# Substitutions in a minibinder against transcription elongation factor 1 homolog

The target was transcription elongation factor 1 homolog from Basidiomycota.

Target sequence: MGKRKKSTRTPGAGRKKMPPLDTVFTCLFCHHERAVSCKIDDKARIGYLSCKICGQNFSADTDTLSQPIDVYSQWIDACEDVADNY

Starting binder sequence: SPMANMIIEAMIRILNKFLKRLGSPEARRKIQVLARRFRRLADKLPASPEVKRRFYRVVDEILQ

All structures and binding effects described here were predicted by computation, and none was measured.

## The two helices and the target's P19–D22 loop

The first variant, K17I/L34F, scored below the starting design, which remained the incumbent, the best design so far. On binder helix 2, L34 had rested against target Y72 and S73, while K17 on helix 1 had no steady partner. The variant could not be placed reliably on the target. A phenyl ring may have been too bulky at position 34, but the effects of the two substitutions could not be separated.

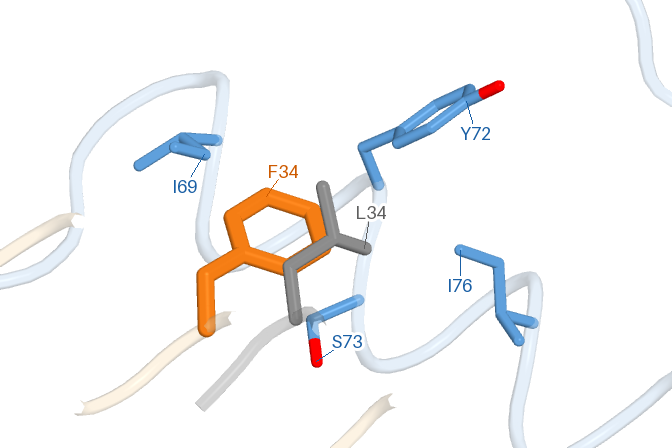
L34F near target I69, Y72, S73 and I76, with the old side chain in gray, the new one in orange and target residues in blue. In every panel, a dashed line is a polar contact in that particular model; the text goes by what most predictions agree on, which may be fewer bonds.

R21Y, on helix 1, scored above the starting design and became the incumbent. The arginine had formed a salt bridge with target D22. Tyrosine instead lay against target P19 and L21 and hydrogen-bonded to the backbone of P20, and binder A27 also gained contact with target L21. This proline-rich stretch of loop probably suited a side chain offering both a flat, nonpolar face and a polar tip.

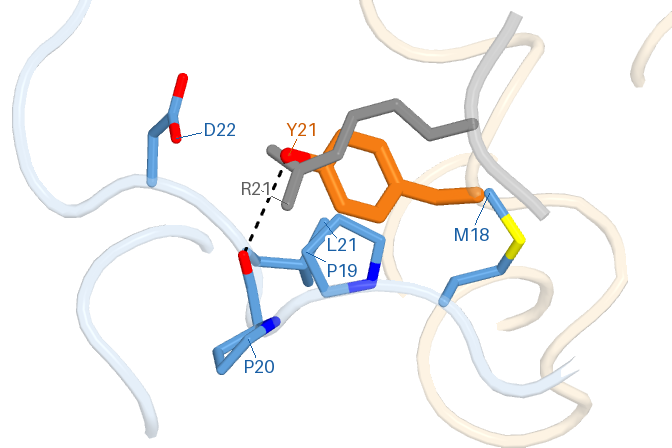
R21Y beside target P19, P20, L21 and D22, with the old binder superimposed on the new pose.

K30F scored far below the incumbent and was dropped. From helix 2, the lysine had run alongside target Q67, I69 and D70, pairing its charge with D70. Phenylalanine cannot form that salt bridge and would put a rigid ring beside a carboxylate. Either could explain the loss, although the variant gave no dependable model of the complex to check.

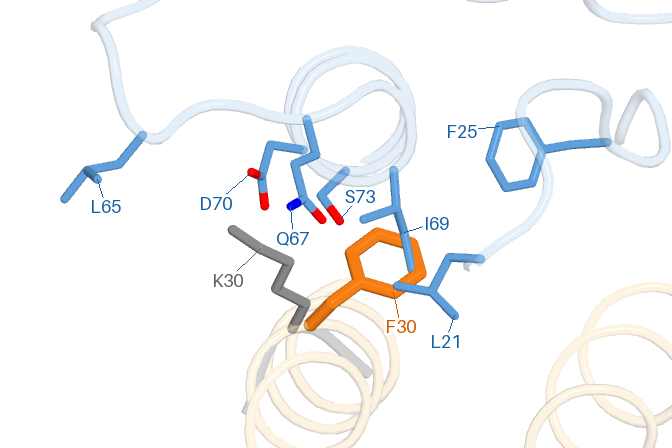
K30F near target Q67, I69 and D70, with the variant superimposed on the earlier design's pose.

With Y21M, the design scored far below the incumbent, so tyrosine stayed. The ring had met target P19 and L21, and without it the binder's placement became uncertain. Methionine has neither an aromatic face nor a hydroxyl to donate a hydrogen bond to the backbone of target P20, which suggests that hydrophobicity alone was not enough here.

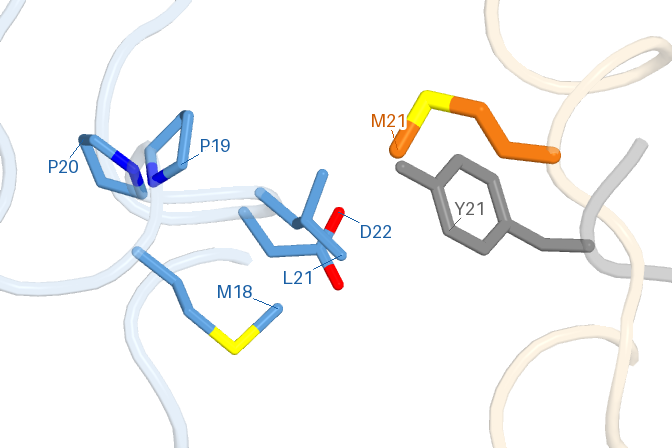
Y21M beside the target loop from M18 to D22.

## The nonpolar surface around target L28, I69 and I76

M6R scored about level with the incumbent and was not kept. Methionine and arginine both leaned on target H31 from helix 1, and elsewhere binder L34 gained contact with target I69. The long stem of arginine may have stood in for methionine, with the added charge making little difference.

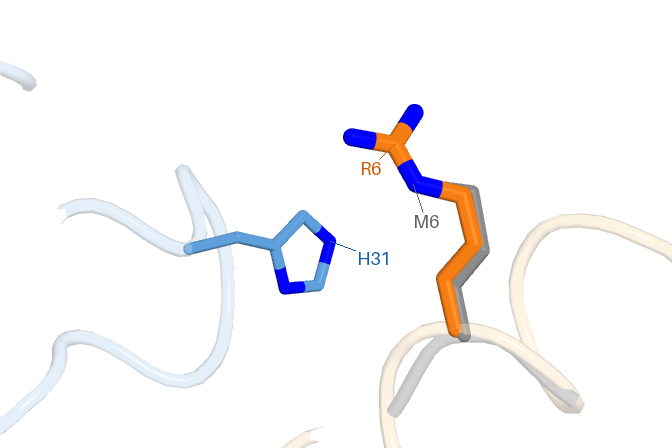
M6R next to target H31.

The helix 2 substitution I31F scored far below the incumbent and was discarded. Isoleucine had only grazed target I69, and the variant had no trustworthy bound arrangement. So slight a contact did not explain so large a loss. The ring may have crowded the interface or disturbed the binder's own fold.

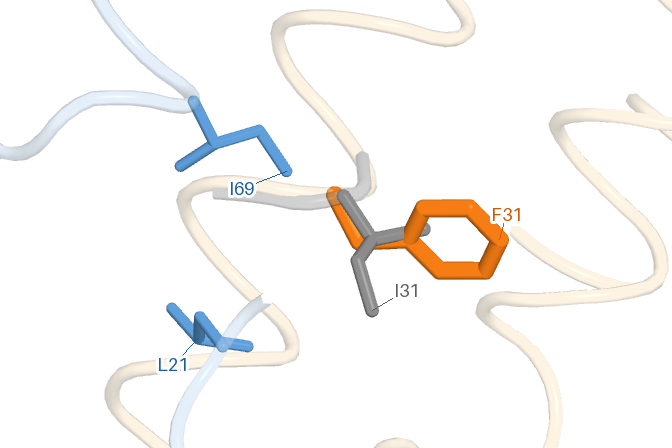
I31F near target L21 and I69.

F38M, further along helix 2, scored far above the incumbent and replaced it. Phenylalanine had touched target Y72 and I76, whereas methionine kept only I76. Around it, binder I14 reached target Y72 and binder L34 reached target I69, while binder M11 lost target L28. A slimmer, more flexible side chain plausibly let both helices settle against the target helix, even though it made less contact itself.

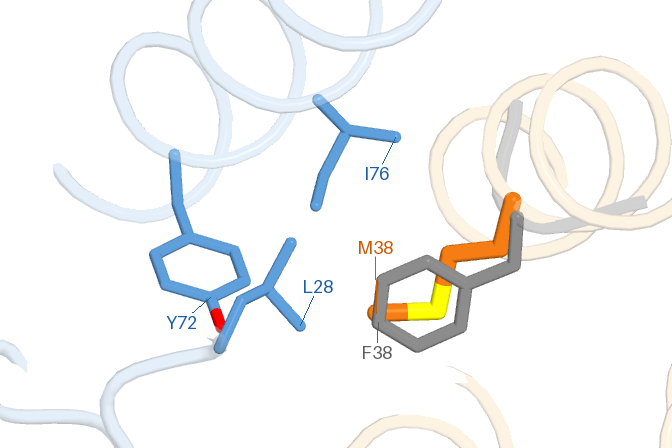
F38M among target L28, Y72 and I76.

Adding I7M gave a variant that scored above the incumbent and was carried forward. On helix 1, isoleucine had merely brushed target L28, F29 and H31. Methionine made firm contact with L28, and binder M11 regained its contact with the same leucine. The longer, unbranched side chain probably spanned a gap that isoleucine had left open.

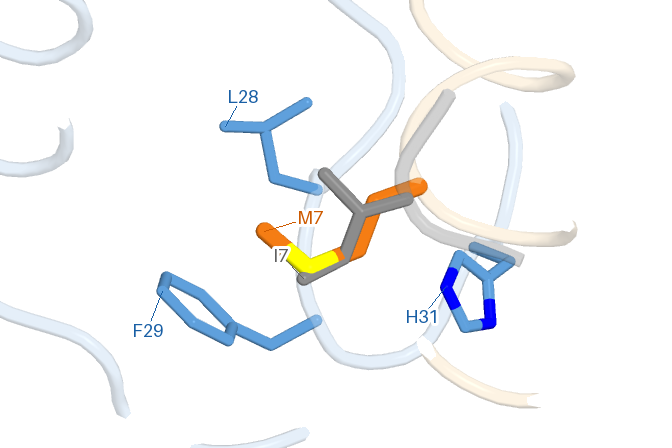
I7M facing target L28, F29 and H31.

## The acidic end of the target helix

R40K left the score essentially unchanged, and arginine was retained. From helix 2, it had formed salt bridges with target D77 and E80. Lysine kept the bridge to D77 and still touched E80, so a positive charge near these acids seemed sufficient without arginine's broader, forked tip.

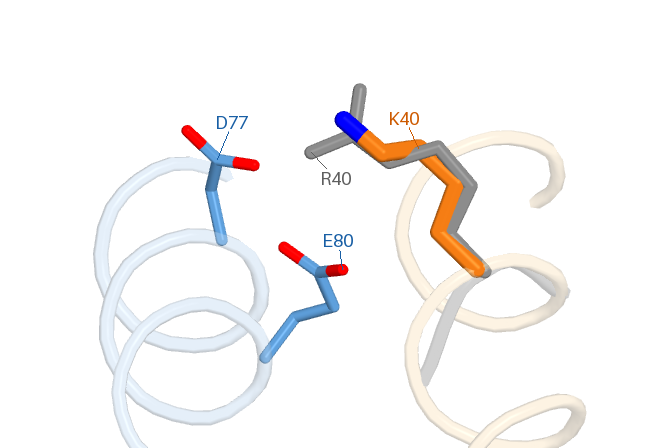
R40K opposite target D77 and E80.

The neighboring substitution L41F scored on a par with the incumbent and was not adopted. Leucine had sat against target I76, C79 and E80. Phenylalanine kept the last two and exchanged I76 for target L28, while binder M7 shifted from target L28 to F29. The larger side chain appeared to redistribute nonpolar contact without a net benefit.

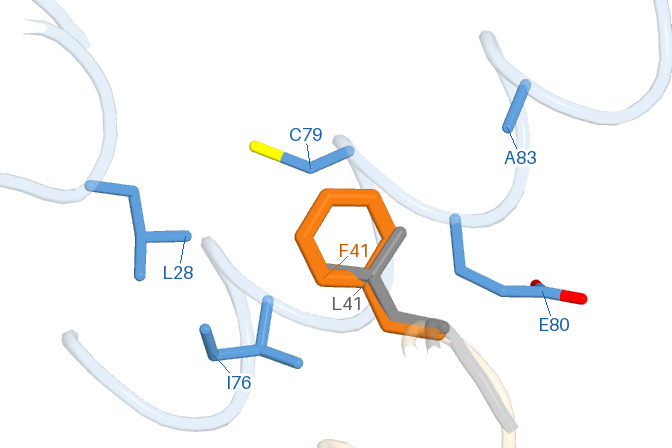
L41F among target L28, I76, C79, E80 and A83.

M3H/K44G scored below the incumbent and was set aside. On helix 2, K44 had formed salt bridges with target E80 and D84, hydrogen-bonded to the E80 backbone and touched A83. Glycine kept none of this. On helix 1, M3 had skimmed target F29 and H31, whereas histidine met target Y86. Other contacts shifted too: binder S24 and E26 reached target P19 and M18, respectively, while binder M11 lost target L28 and binder Y21 lost its side-on contact with target P20. Replacing a well-paired lysine with helix-weakening glycine was a likely cause, but neither substitution was tested alone.

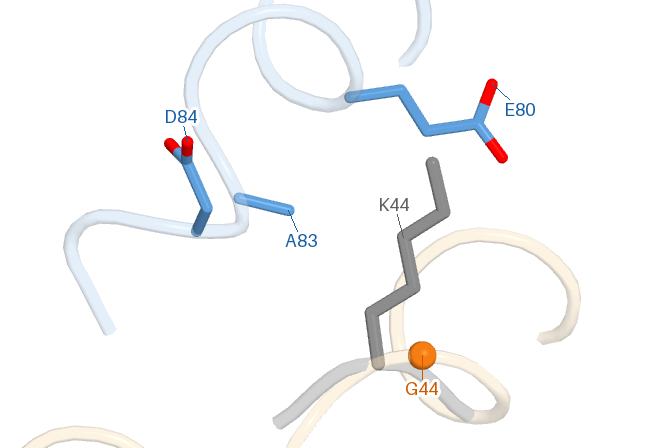
K44G beside target E80, A83 and D84.

## Helix 1 along the target's D22–R34 loop

I14V/K17R scored above the incumbent and took its place. Valine preserved the contacts of isoleucine with target T26 and Y72. K17, which by now formed a salt bridge with target E33, gave way to an arginine that paired with target D22, despite lying near the positive charge of target R34. Binder R13 also settled against target E33, and binder F18 against target D22. The rearranged charge pairs may have suited the loop better, although the gain could be credited only to the two substitutions together.

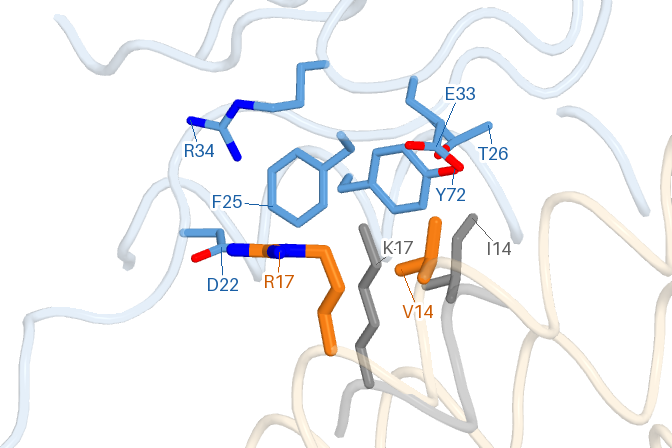
I14V/K17R with target D22, T26, E33, R34 and Y72.

R17Y scored below the new incumbent, which kept its arginine. Tyrosine still touched target D22, but offered a hydrogen bond in place of the salt bridge. Binder F18 lost target D22, and binder A27 lost target L21. Pairing with the aspartate's charge was apparently worth more than relief from any repulsion by target R34.

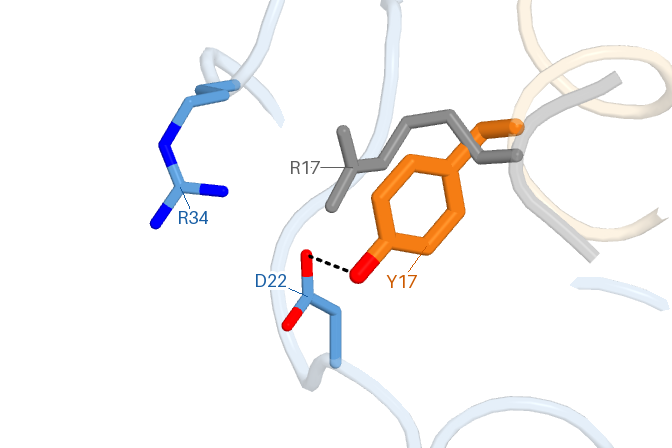
R17Y near target D22 and R34.

The M7L variant scored below the incumbent and went no further. Leucine touched target L28 as methionine had, but binder M11 lost its contact there. That contact had also vanished with the favorable F38M, so it was at most a partial explanation. Methionine had now outscored both isoleucine and leucine at position 7, consistent with a preference for reach and flexibility.

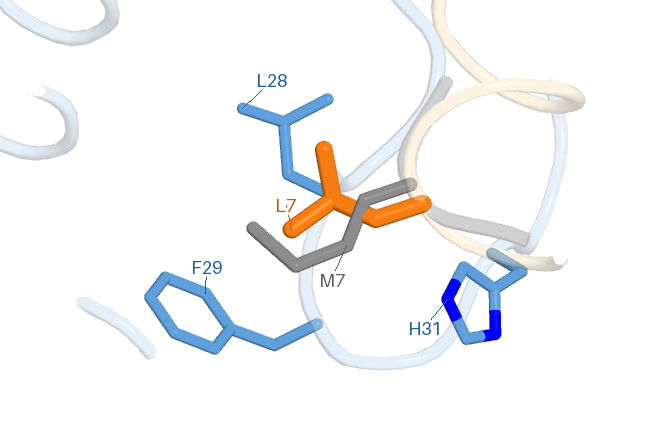
M7L facing target L28, F29 and H31.

## The binder's loops and the surface around target T26

G23H scored about the same as the incumbent and was left out. Neither glycine nor histidine made lasting contact with the target from this binder loop, which fitted the lack of an effect.

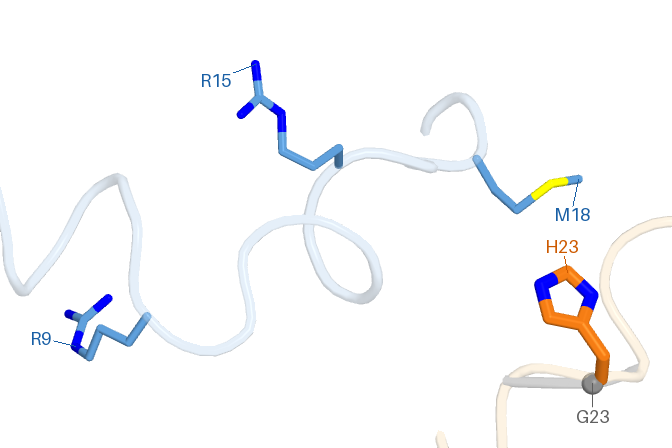
G23H with target R9, R15 and M18.

V14T/L41F scored neither clearly above nor below the incumbent, which stayed in place. On helix 1, threonine kept valine's contact with target Y72 but lost T26, and binder R13 eased away from target E33. On helix 2, phenylalanine again traded target I76 for L28, this time adding A83, while binder M7 again moved to target F29. Since L41F alone had been neutral in an earlier design, threonine, which is shaped much like valine, was probably tolerated too. Offsetting effects could not be excluded.

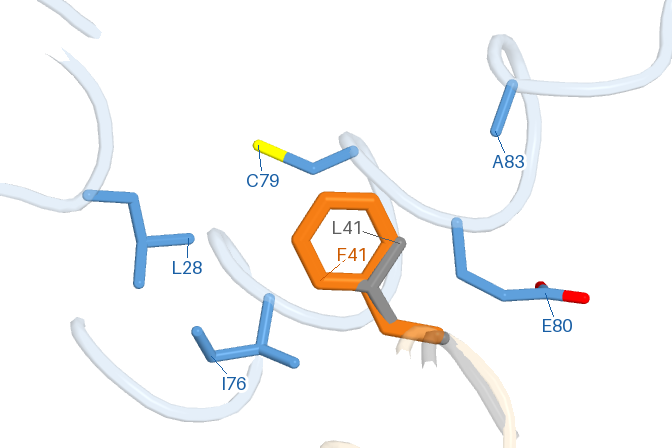
L41F with target L28, I76, C79, E80 and A83.

At the binder's C terminus, Q64W scored below the incumbent and was rejected. Neither glutamine nor tryptophan engaged the target consistently, so the contacts did not explain the decline.

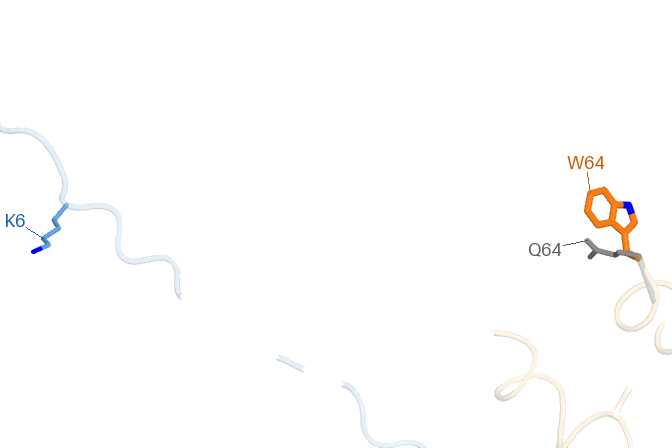
Q64W with target K6.

A10V roughly matched the incumbent's score, and alanine stayed. From helix 1, alanine had touched target L28, and valine extended that contact to T26 and H31. In exchange, binder M11 lost target L28, binder V14 lost target T26, and binder R13 lost its hydrogen bond to the backbone of target H31. What valine gained seemed to come at its neighbors' expense.

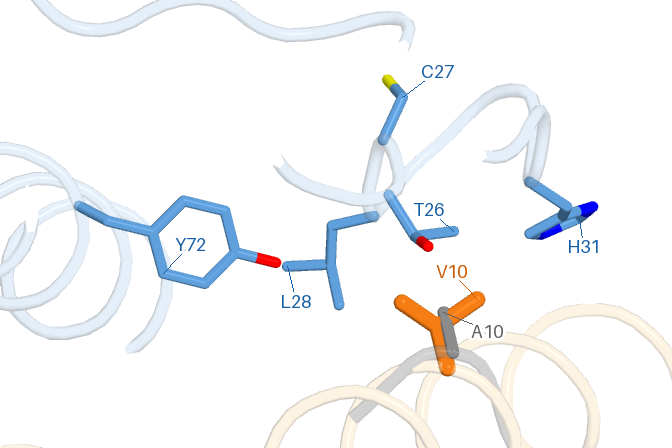
A10V near target T26, C27, L28 and H31.

A10Y/R13M scored far below the incumbent and was not retained. Tyrosine touched target T26 and H31 in place of L28. R13 had supplied a salt bridge to target E33 and a hydrogen bond to the backbone of target H31, whereas methionine made only glancing contact with E33. Binder M7 also lost target L28, and binder V14 lost target T26 and Y72. The ring may have wedged helix 1 away just as its polar anchor was removed, but the share due to each substitution was unknown.

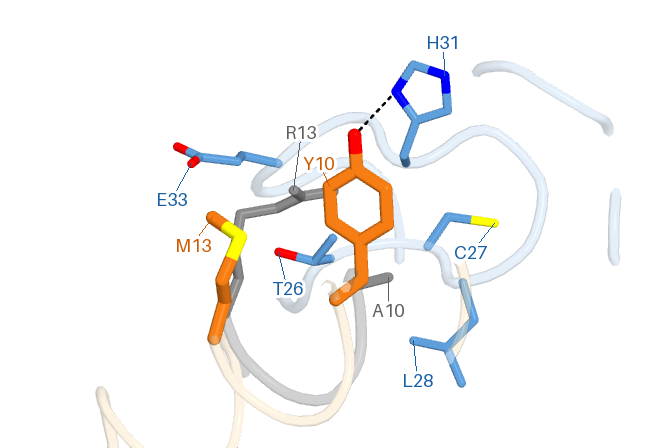
A10Y/R13M with target T26, L28, H31 and E33.

## The whole interface

The best design overall was I7M/I14V/K17R/R21Y/F38M. It scored far above the starting design, and its interface was predicted with confidence.

Final binder sequence: SPMANMMIEAMIRVLNRFLKYLGSPEARRKIQVLARRMRRLADKLPASPEVKRRFYRVVDEILQ

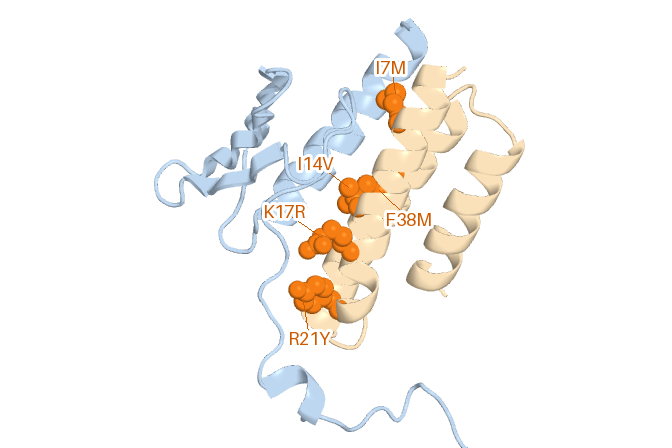
The final complex, with the target in pale blue, the binder in pale orange and side chains that differ from the start as orange spheres.

The predictions favored a binder with a closely fitted nonpolar center and charge pairs around it. On helix 1, that meant a flexible methionine at position 7 against target L28, modest side chains at 10 and 14 near target L28, T26 and Y72, and tyrosine at 21 to cover the target's proline-rich loop and hydrogen-bond to its backbone. Arginines at 13 and 17 paired with target E33 and D22, although position 13 was never varied alone.

On helix 2, the predictions favored lysine at 30 beside target D70 and methionine over phenylalanine at 38 against target I76. Binder L34, R37 and L41 lined the target helix, while positive residues at 40 and 44 met target D77, E80 and D84. Either arginine or lysine served at 40, and either leucine or phenylalanine at 41.

The changes to avoid, by these predictions, were replacing the tyrosine at 21 with methionine, using isoleucine or leucine at 7, and introducing aromatic rings at 17, 30, 31 or 64. Rings at 10 and 34 and loss of charge at 13 and 44 also appeared in lower-scoring variants, but only alongside other substitutions.